# Fitting an antibody to a surface of helices and charged loops

The target, a carboxymuconolactone decarboxylase family protein from Sphingomonadaceae, poses a mixed chemical problem. Its helices expose leucine and alanine, while acids and arginines crowd together nearby. An antibody Fv must cover the nonpolar surface without burying charges that have no partner.

Target sequence: MSEEMRRATGRQTFEEILGLPAGDPATPLMVAAQDFVFAEVWNRPGLDRRSRRWITLASVAAAGSPTAIHAYALAGLASGDLTMPELREFTLQFAIFQGFPKAVEVERILDEIARAQEDQLL

Starting Fv: VH: EVQLVESGGGLVQPGGSLRLSCAASGFSVSDYIIHWVRQAPGKGLEWVASINKKYSVSYYADSVKGRFTISADTSKNTAYLQMNSLRAEDTAVYYCARKIDSDYPDKGLAYWGQGTLVTVSS VL: DIQMTQSPSSLSASVGDRVTITCRASQSVFNSLAWYQQKPGKAPKLLIYSASTLQSGVPSRFSGSRSGTDFTLTISSLQPEDFATYYCQQSESPRPTFGQGTKVEIK

The predicted pose of the binder on its target:
């Protein structure tokens, strides 16, 4: 795969996974994310997209990043890969191993997404 | 009980515009991703576009990106495909479709309309 | 986009024959593969989803299987109503793609 093809694949995969426009990467971290994480890792055959979403969501929730939790939960919902009932079950399962304070933060973010979607339909 | 009915097809000149409608019954268009799939005469099926109205996410095939716009109106329970800058190769029967019971990646398109013919010709 | 390659493009068969149609994905689509039947002038009909799950109301003579990126639709004993065109479709990507179709004709 040419460097040009790798960059294009990463941009498309980023948009498919996150539901956000991919920009041109401005830093070595963003180049690595687009050209490796999205162009290669998300497309590897060993694990399907839904499974990778659950691992990613558990990881960013454990890291305590509200921005990443929101981005990946919303992306899972918008793509049709995940549902809100599944995310509520995820939050309960997550609480067992990561504790209720972090799980309550995940639940607050899900409530925020649900409220924003309801306002948009009005 | 679940039904989809397409309308709005017809004869149009190259460079013209046409808007197709997909009227849904038995479910809300905000609860499922609505897909448009077309079939040129004597040819195979080609996916065209999809919309998740609840989360305001749409996807397009490269062949129509920039020319076609998918939308939905929850109050009329109808999805639309606005087709601009039409070309002869856009001549096809256009179907709208929905998955069985969820939008999970492994579910198939179980509900189809009967199609509406779009002919782009001088 | 993920390319879906069907083979054969067409085949001729007699009532009672075992028919096999294959579909290969250009990258892994896991089990996100569906099979459709289409008769002239009609919308496609879902036969199989999730690679091997039979859609409600579809006769048990239809079956699907997966080996890696290769998928197979099998009709165990072809019936007169099975003469049609068959399509596979991947939906692992939010930009799903169809195979080019396989026409099953009377021999």
């Amino acid at each position: 795969m040419s460097e040009e093809m790798r960059r294009a694949t990463g941009r498309q995969t980023f948009e498919e996974i996150l539901g956000l426009p991919a920009g041109d990467p401005a830093t070595p971290l963003m180049v690595a994310a687009q050209d490796f994480v999205f162009a290669e890792v998300w497309n590897r055959p060993g694990l399907d997209r839904r499974s990778r979403r659950w691992i990613t969501l558990a990881s960013v929730a454990a890291a305590g990043s509200p921005t990443a939790i929101h981005a990946y939960a919303l992306a899972g919902l918008a793509s049709g890969d995940l549902t809100m009932p599944e995310l509520r079950e995820f939050t309960l399962q997550f609480a067992i191993f990561q504790g209720f304070p972090k799980a309550v933060e995940v639940e607050r973010i899900l409530d925020e997404i649900a409220r924003a979607q309801e306002d948009q339909l009005l | 009980e679940v039904q989809l009915v397409e309308s709005g097809g017809g004869l149009v000149q190259p460079g013209g515009s046409l808007r197709l409608s997909c009227a849904a019954s038995g479910f809300s268009v905000s609860d499922y991703i609505i897909h448009w799939v077309r079939q040129a005469p004597g040819k195979g099926l080609e996916w065209v576009a999809s919309i998740n109205k609840k989360y305001s996410v749409s996807y397009y095939a490269d062949s129509v990106k920039g020319r076609f716009t998918i939308s939905a109106d929850t109050s009329k329970n109808t999805a639309y495909l606005q087709m601009n800058s039409l070309r002869a190769e856009d001549t096809a029967v256009y179907y709208c479709a929905r998955k069985i019971d969820s939008d999970y990646p492994d579910k198939g398109l179980a509900y189809w309309g009967q199609g509406t013919l779009v002919t782009v010709s001088s | 986009d993920i390319q879906m390659t069907q083979s054969p493009s067409s085949l001729s068969a007699s009532v009672g024959d075992r028919v096999t149609i294959t579909c290969r994905a250009s990258q892994s689509v896991f089990n996100s593969l569906a099979w459709y039947q289409q008769k002239p002038g009609k919308a496609p009909k879902l036969l199989i989803y999730s690679a091997s799950t039979l859609q409600s109301g579809v006769p048990s003579r239809f079956s699907g299987s997966r080996s890696g990126t290769d998928f197979t639709l099998t009709i165990s004993s072809l019936q007169p109503e099975d003469f049609a065109t068959y399509y596979c479709q991947q939906s692992e990507s939010p930009r799903p793609t169809f195979g080019q179709g396989t026409k099953v004709e009377i021999k």

All structures and binding effects here are inferred by computation, not observed in experiments. Numbering is sequential along each chain rather than by an antibody scheme. Binder residues are labeled VH or VL, and unlabeled residues belong to the target.

## VH CDR2 and VL CDR1

Round 1 applies VH V57M + VL S32Y to the starting design, and the pair is expected to help. VH Val57 packs only on Ala78, whereas the longer methionine also reaches Gly19 and Ser79. VL Ser32 has no steady partner, but tyrosine packs against Asp48 and hydrogen-bonds to it. VH Tyr59 also gains packing and a hydrogen bond at Glu16. Both substitutions plausibly fill empty space, though their effects cannot be separated. This variant becomes the current lead.

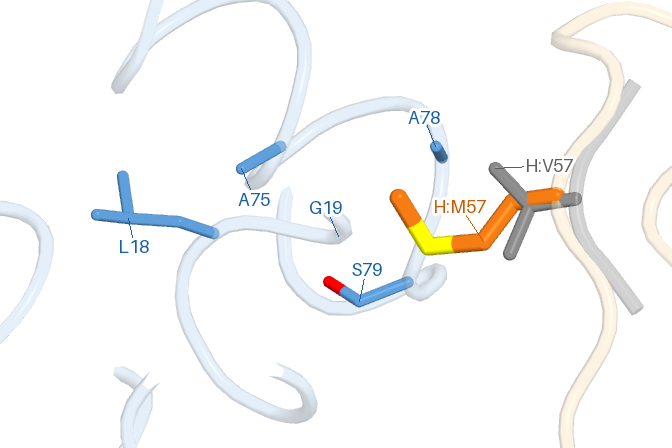
VH V57M near Gly19, Ala78 and Ser79, with the old side chain gray, the new one orange and target residues blue. Dashes in these pictures mark polar contacts in a single prediction; the discussion ignores those that don't recur across predictions.

Round 2 tries VH M57V + VL F30G, which the calculation strongly disfavors. No reliable complex emerges. Valine shortens the reach of VH 57, and glycine removes the VL Phe30 ring that lies along Pro45, Gly46, Leu47 and Asp48. Since the starting design docks with valine, suspicion falls more on the missing ring. The lead is unchanged.

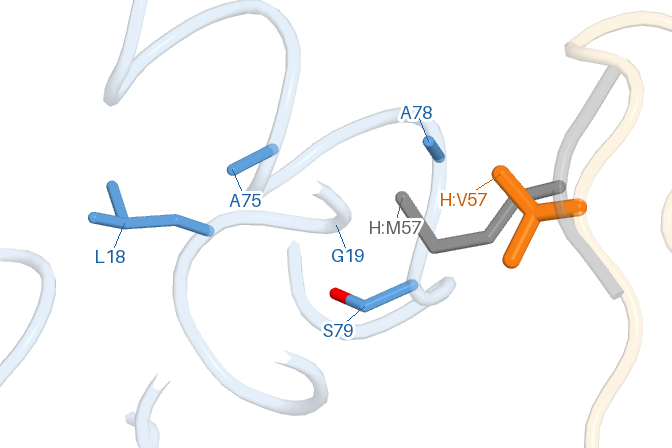
VH M57V beside the target's Gly19, Ala78 and Ser79.

## The CDR3 loops and their neighbors

In round 3, VH Y104E + VL E92I + VL S93N is far less likely to bind, by the model, and cannot be placed with confidence. In the lead, VH Tyr104 packs on Thr83 and Glu86 and hydrogen-bonds to the latter, so a glutamate there could repel its former partner. VL Glu92 hydrogen-bonds through its side chain to the Arg49 backbone, which isoleucine cannot do. VL Ser93 only grazes Arg49. Any of the three substitutions could be responsible, and none is kept.

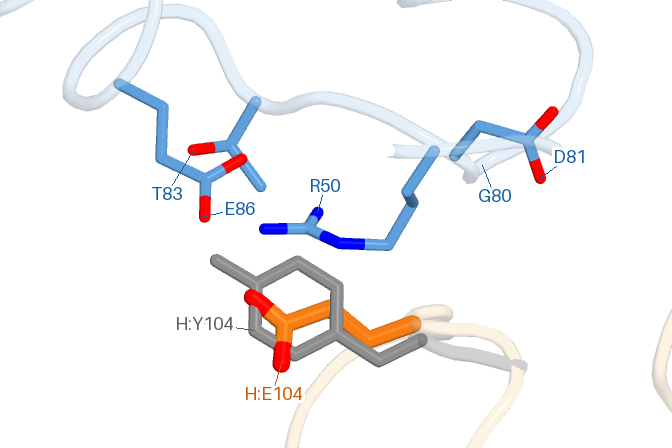
VH Y104E with Arg50, Thr83 and Glu86 of the target.

Round 4 tests VH P105Y, and the calculation is essentially indifferent. Tyrosine in VH CDR3 packs on Arg50, just as proline does. Elsewhere, VH Asn52 and VH Lys107 gain hydrogen bonds to the target backbone and VH Asp103 meets Pro85, while VH Tyr59 loses Glu16 and VH Tyr104 loses Thr83. The gains and losses seem to cancel, and proline stays.

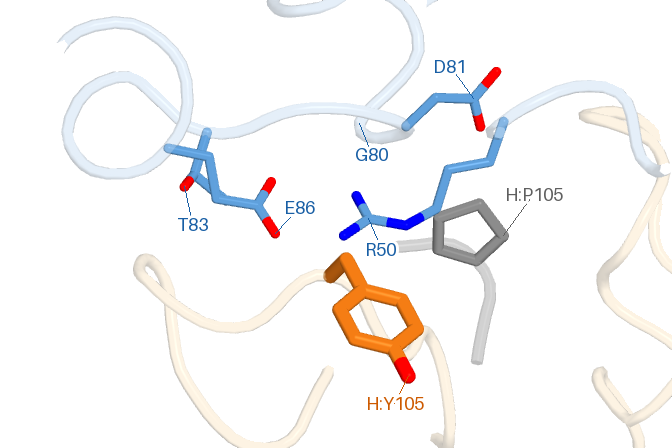
VH P105Y near Arg50 and Asp81, with the old binder laid onto the new pose.

Round 5 combines VH Y55L + VL E92K and is expected to hurt badly. The model finds no dependable docking. VH Tyr55 normally spreads over Leu74, Leu77, Ala78 and Gln117, and leucine offers less surface. Lysine at VL 92 might seem a good match for nearby Asp48, but it cannot accept a hydrogen bond from the Arg49 backbone, and it brings positive charge toward that arginine. The blame cannot be divided, and both are dropped.

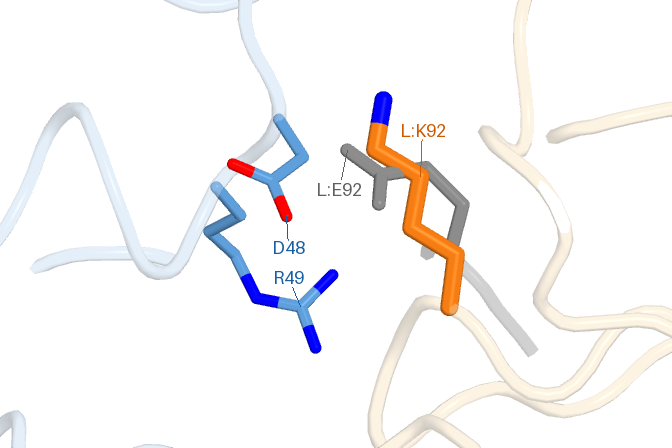
VL E92K beside Asp48 and Arg49, with the variant laid onto the earlier design's pose.

Round 6 makes the single substitution VL S93P, which is heavily disfavored by the calculation. The complex becomes uncertain, a result that the serine's faint contact with Arg49 does not explain. Proline restricts the backbone and removes an amide hydrogen, so it may distort the loop that presents VL Glu92. Serine stays.

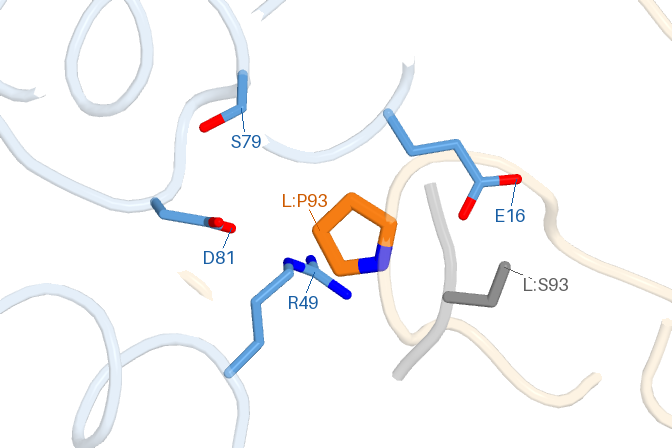
VL S93P near Glu16 and Arg49, with the variant laid onto the earlier design's pose.

## The helical patch around Leu77

With VH Y55G, round 7 gives a design much less likely to bind, by the model. Glycine leaves no side chain to cover Leu74, Leu77, Ala78 and Gln117, and no convincing pose remains. Because this substitution stands alone, it shows that the prediction depends on the tyrosine, probably for its broad packing surface, although glycine may also loosen the loop. The lead keeps its ring.

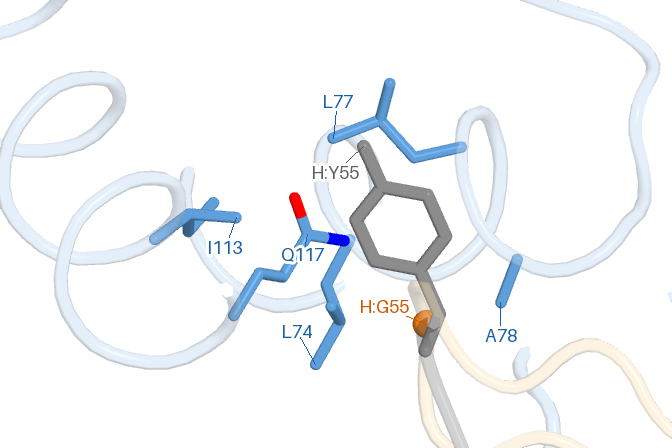
VH Y55G facing Leu74, Leu77, Ala78 and Gln117.

Round 8 introduces VH S30T + VH Y55M + VL P94Y, a set expected to hurt substantially. Threonine at VH 30 packs on Leu121, which serine hardly reaches, and methionine keeps the partners of VH Tyr55. Tyrosine at VL 94 retains the proline's contacts with Glu16 and Arg49, adds Ile17, Ser79 and Asp81, and hydrogen-bonds to Arg53 and Asp81.

However, VH Tyr59 and VL Glu92 lose their hydrogen bonds to the target backbone, and VL Arg95 stops packing on Glu16. The bulky new tyrosine may displace its neighbors, or methionine may replace a flat ring poorly. Extra contacts do not guarantee a better prediction, and the set is discarded.

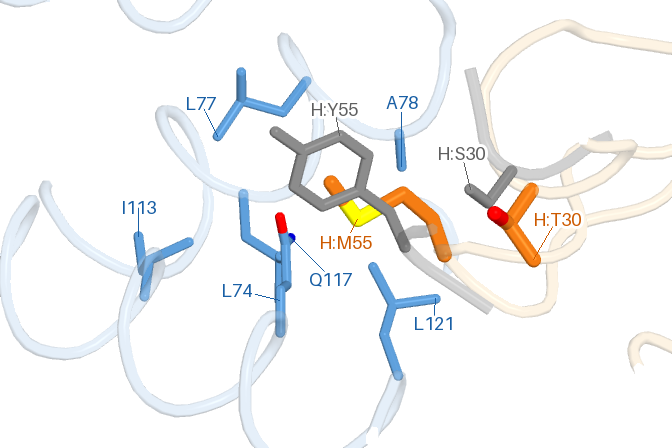
VH Y55M + VH S30T, shown with Leu74, Leu77, Gln117 and Leu121.

Round 9 brings VH I33E + VH Y55K + VL F30L, and the calculation disfavors it sharply. The Fv has no trustworthy placement. VH Ile33, in CDR1, only brushes Ala78, Ser79 and Gly80, which offer no positive charge for a glutamate. Lysine at VH 55 brings charge to a largely nonpolar patch, and leucine at VL 30 removes the ring from the Pro45–Asp48 loop. Each is a plausible liability, and none carries forward.

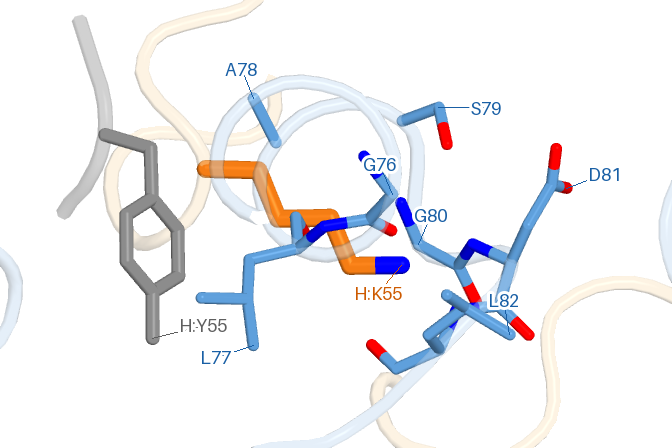
VH Y55K near Leu77, Ala78 and Ser79, with the variant laid onto the earlier design's pose.

## The Pro45–Asp48 loop and the Glu16 region

Round 10 pairs VH D103E + VL F30L, making binding far less likely by the model. Again the docking is unresolved. VH Asp103 scarcely contacts Gly80, and glutamate keeps its charge while adding length. The likelier cause is that branched leucine covers the Pro45–Asp48 loop less well than flat phenylalanine, though this round does not isolate it. The lead stands.

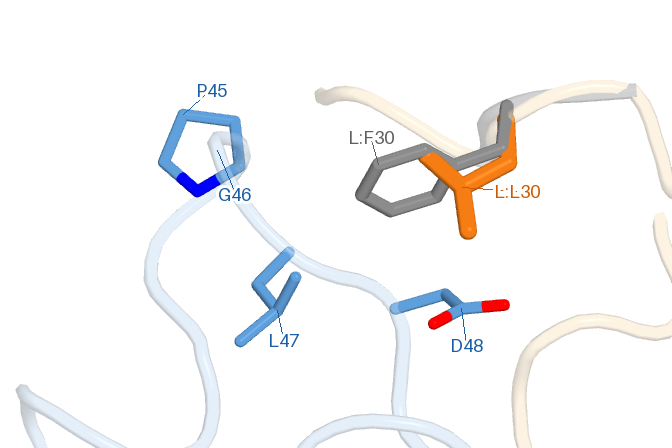
VL F30L against Pro45, Gly46, Leu47 and Asp48, with the variant laid onto the earlier design's pose.

In round 11, VL P94I is favored by the calculation. Isoleucine packs on the same Glu16 and Arg49 as proline. VH Tyr104 gains Arg50, while VH Tyr59 loses its hydrogen bond to the Glu16 backbone. These contacts alone do not explain the gain. Isoleucine may fit the hydrocarbon stems of the two charged side chains better than proline, without the bulk of the tyrosine in round 8. It joins the current lead.

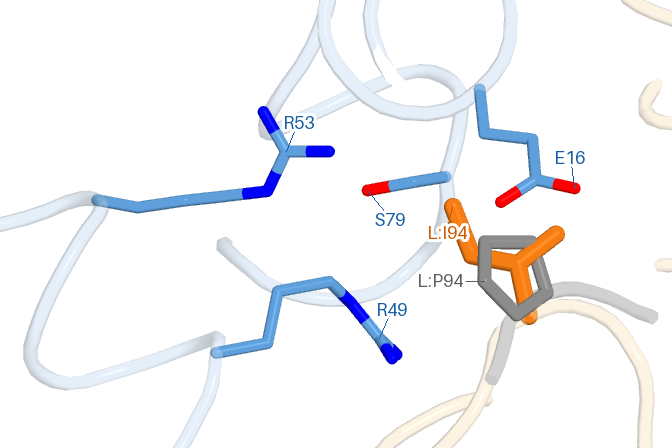
VL P94I with the target's Glu16, Arg49, Arg53 and Ser79.

Round 12 adds VH M57L + VL S91Y + VL R95H, and the result is more likely to bind, by the model. Leucine at VH 57 keeps Gly19 and Ala78 and recovers Ser79, which methionine no longer contacts after round 11. VL Ser91 just skims Arg49, and its tyrosine replacement has no steady target contact. VL Arg95 packs on Gln12 and Glu16 and forms a salt bridge with Glu16, whereas histidine makes only a hydrogen bond to that acid.

Elsewhere, VH Tyr59 regains its hydrogen bond, VH Pro105 meets Asp81 and VL Tyr32 meets Arg50. VH Lys65 loses a salt bridge with Glu15, and VH Tyr104 leaves Arg50 and Thr83. Closer fit may outweigh exposed ion pairs, which water weakens. No substitution can be credited alone, and all three enter the current lead.

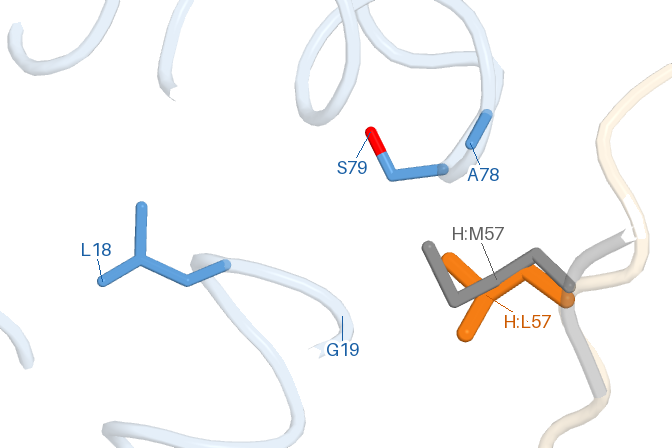
VH M57L beside Leu18, Gly19, Ala78 and Ser79.

Round 13 tests VL F30G by itself, and it is expected to hurt severely. Without the ring on Gly46, Leu47 and Asp48, the model cannot settle on a complex. This supports the suspicion from round 2, since losing the phenylalanine is enough even with VH Leu57 in place. Phenylalanine is retained.

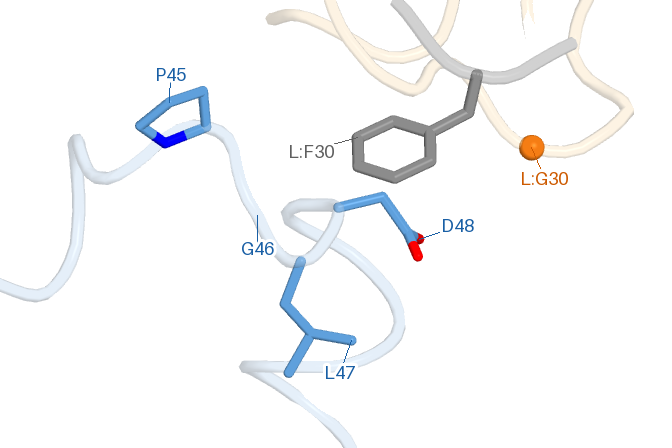
VL F30G facing the target loop from Pro45 to Asp48.

## VL CDR3 beside Arg49

Round 14 tries VL S93N, which the calculation strongly disfavors. Asparagine touches Arg49 as lightly as serine does, so the direct contact explains little. Nearby, VL Ile94 loses Arg49 and VL Glu92 moves away from Asp48, while VH Leu57 loses Ser79. Together with the proline result, this suggests that serine helps maintain the loop's shape, and it stays.

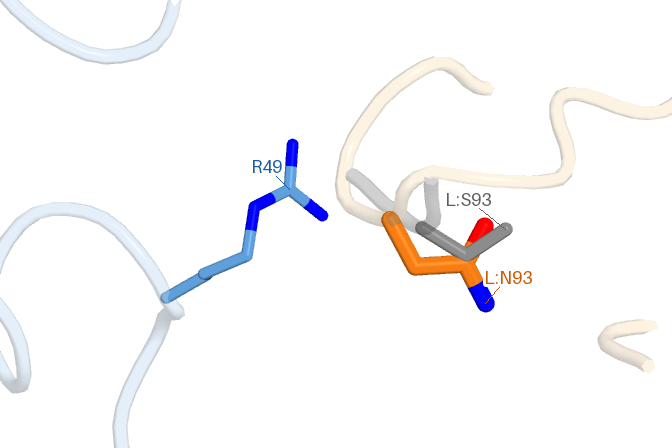
VL S93N next to the target's Arg49.

Round 15 makes VL E92D, and binding becomes much less likely by the model. Aspartate keeps the hydrogen bond from its own backbone to Arg49, but loses the side-chain bond to the Arg49 backbone and the packing on Asp48. VH Leu57 also loses Ser79, and VL Gln27 loses Pro45. The close approach of like charges at Asp48 disappears, yet that does not compensate. Aspartate appears to be one methylene too short, so glutamate remains.

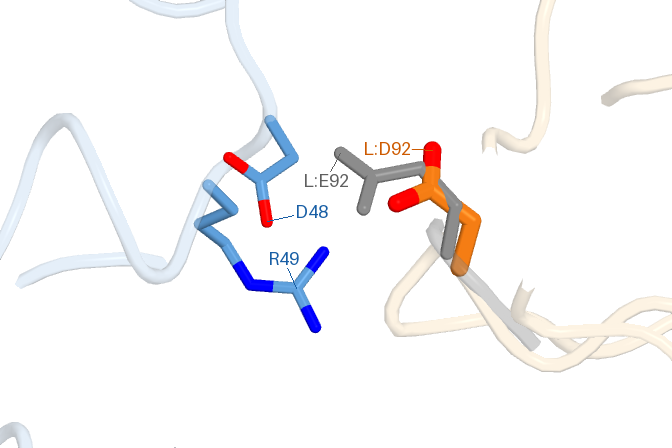
VL E92D with Asp48 and Arg49 of the target.

## The assembled interface

The best design is the lead from round 12, carrying VH V57L + VL S32Y + VL S91Y + VL P94I + VL R95H relative to the start. The model considers it far more likely to bind than the starting Fv and is confident in its interface.

Final Fv: VH: EVQLVESGGGLVQPGGSLRLSCAASGFSVSDYIIHWVRQAPGKGLEWVASINKKYSLSYYADSVKGRFTISADTSKNTAYLQMNSLRAEDTAVYYCARKIDSDYPDKGLAYWGQGTLVTVSS VL: DIQMTQSPSSLSASVGDRVTITCRASQSVFNYLAWYQQKPGKAPKLLIYSASTLQSGVPSRFSGSRSGTDFTLTISSLQPEDFATYYCQQYESIHPTFGQGTKVEIK

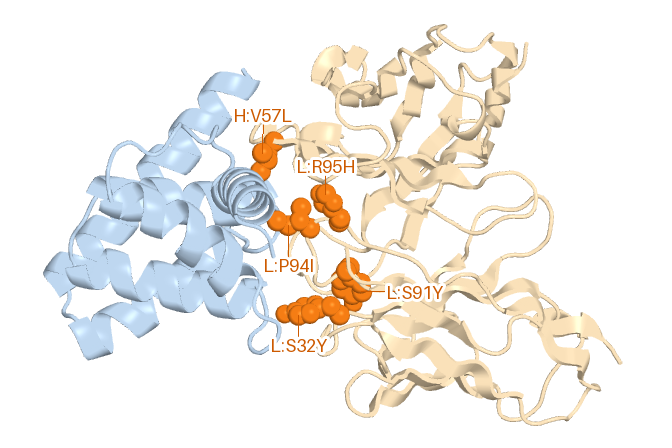
The whole final complex, with the target pale blue, the binder pale orange and side chains that differ from the start as orange spheres.

## What this target wants

The predictions favor two aromatic anchors: VH Tyr55 on the Leu74–Ala78 helix and Gln117, and VL Phe30 on the Gly46–Asp48 loop. Glycine at either is strongly disfavored. Nonaromatic replacements also fare poorly, though they appear only in combinations.

Near Arg49, the calculation prefers the full reach of VL Glu92, serine at VL 93 and a medium-sized hydrophobic side chain, isoleucine, at VL 94. The favored combinations also supply leucine or methionine at VH 57 to span Gly19 and Ala78, tyrosine at VL 32 to bond with Asp48, and histidine at VL 95 to bond with Glu16. VH Asn52 and VH Tyr59 add hydrogen bonds to the target backbone, and VH 105 accepts proline or tyrosine.

By the model, the changes to avoid are stripping the aromatic anchors, shortening VL Glu92, and putting proline or asparagine at VL 93. New charges at VH 33, VH 55 or VH 104 and a bulky ring at VL 94 are also suspect, on the weaker evidence of combined substitutions.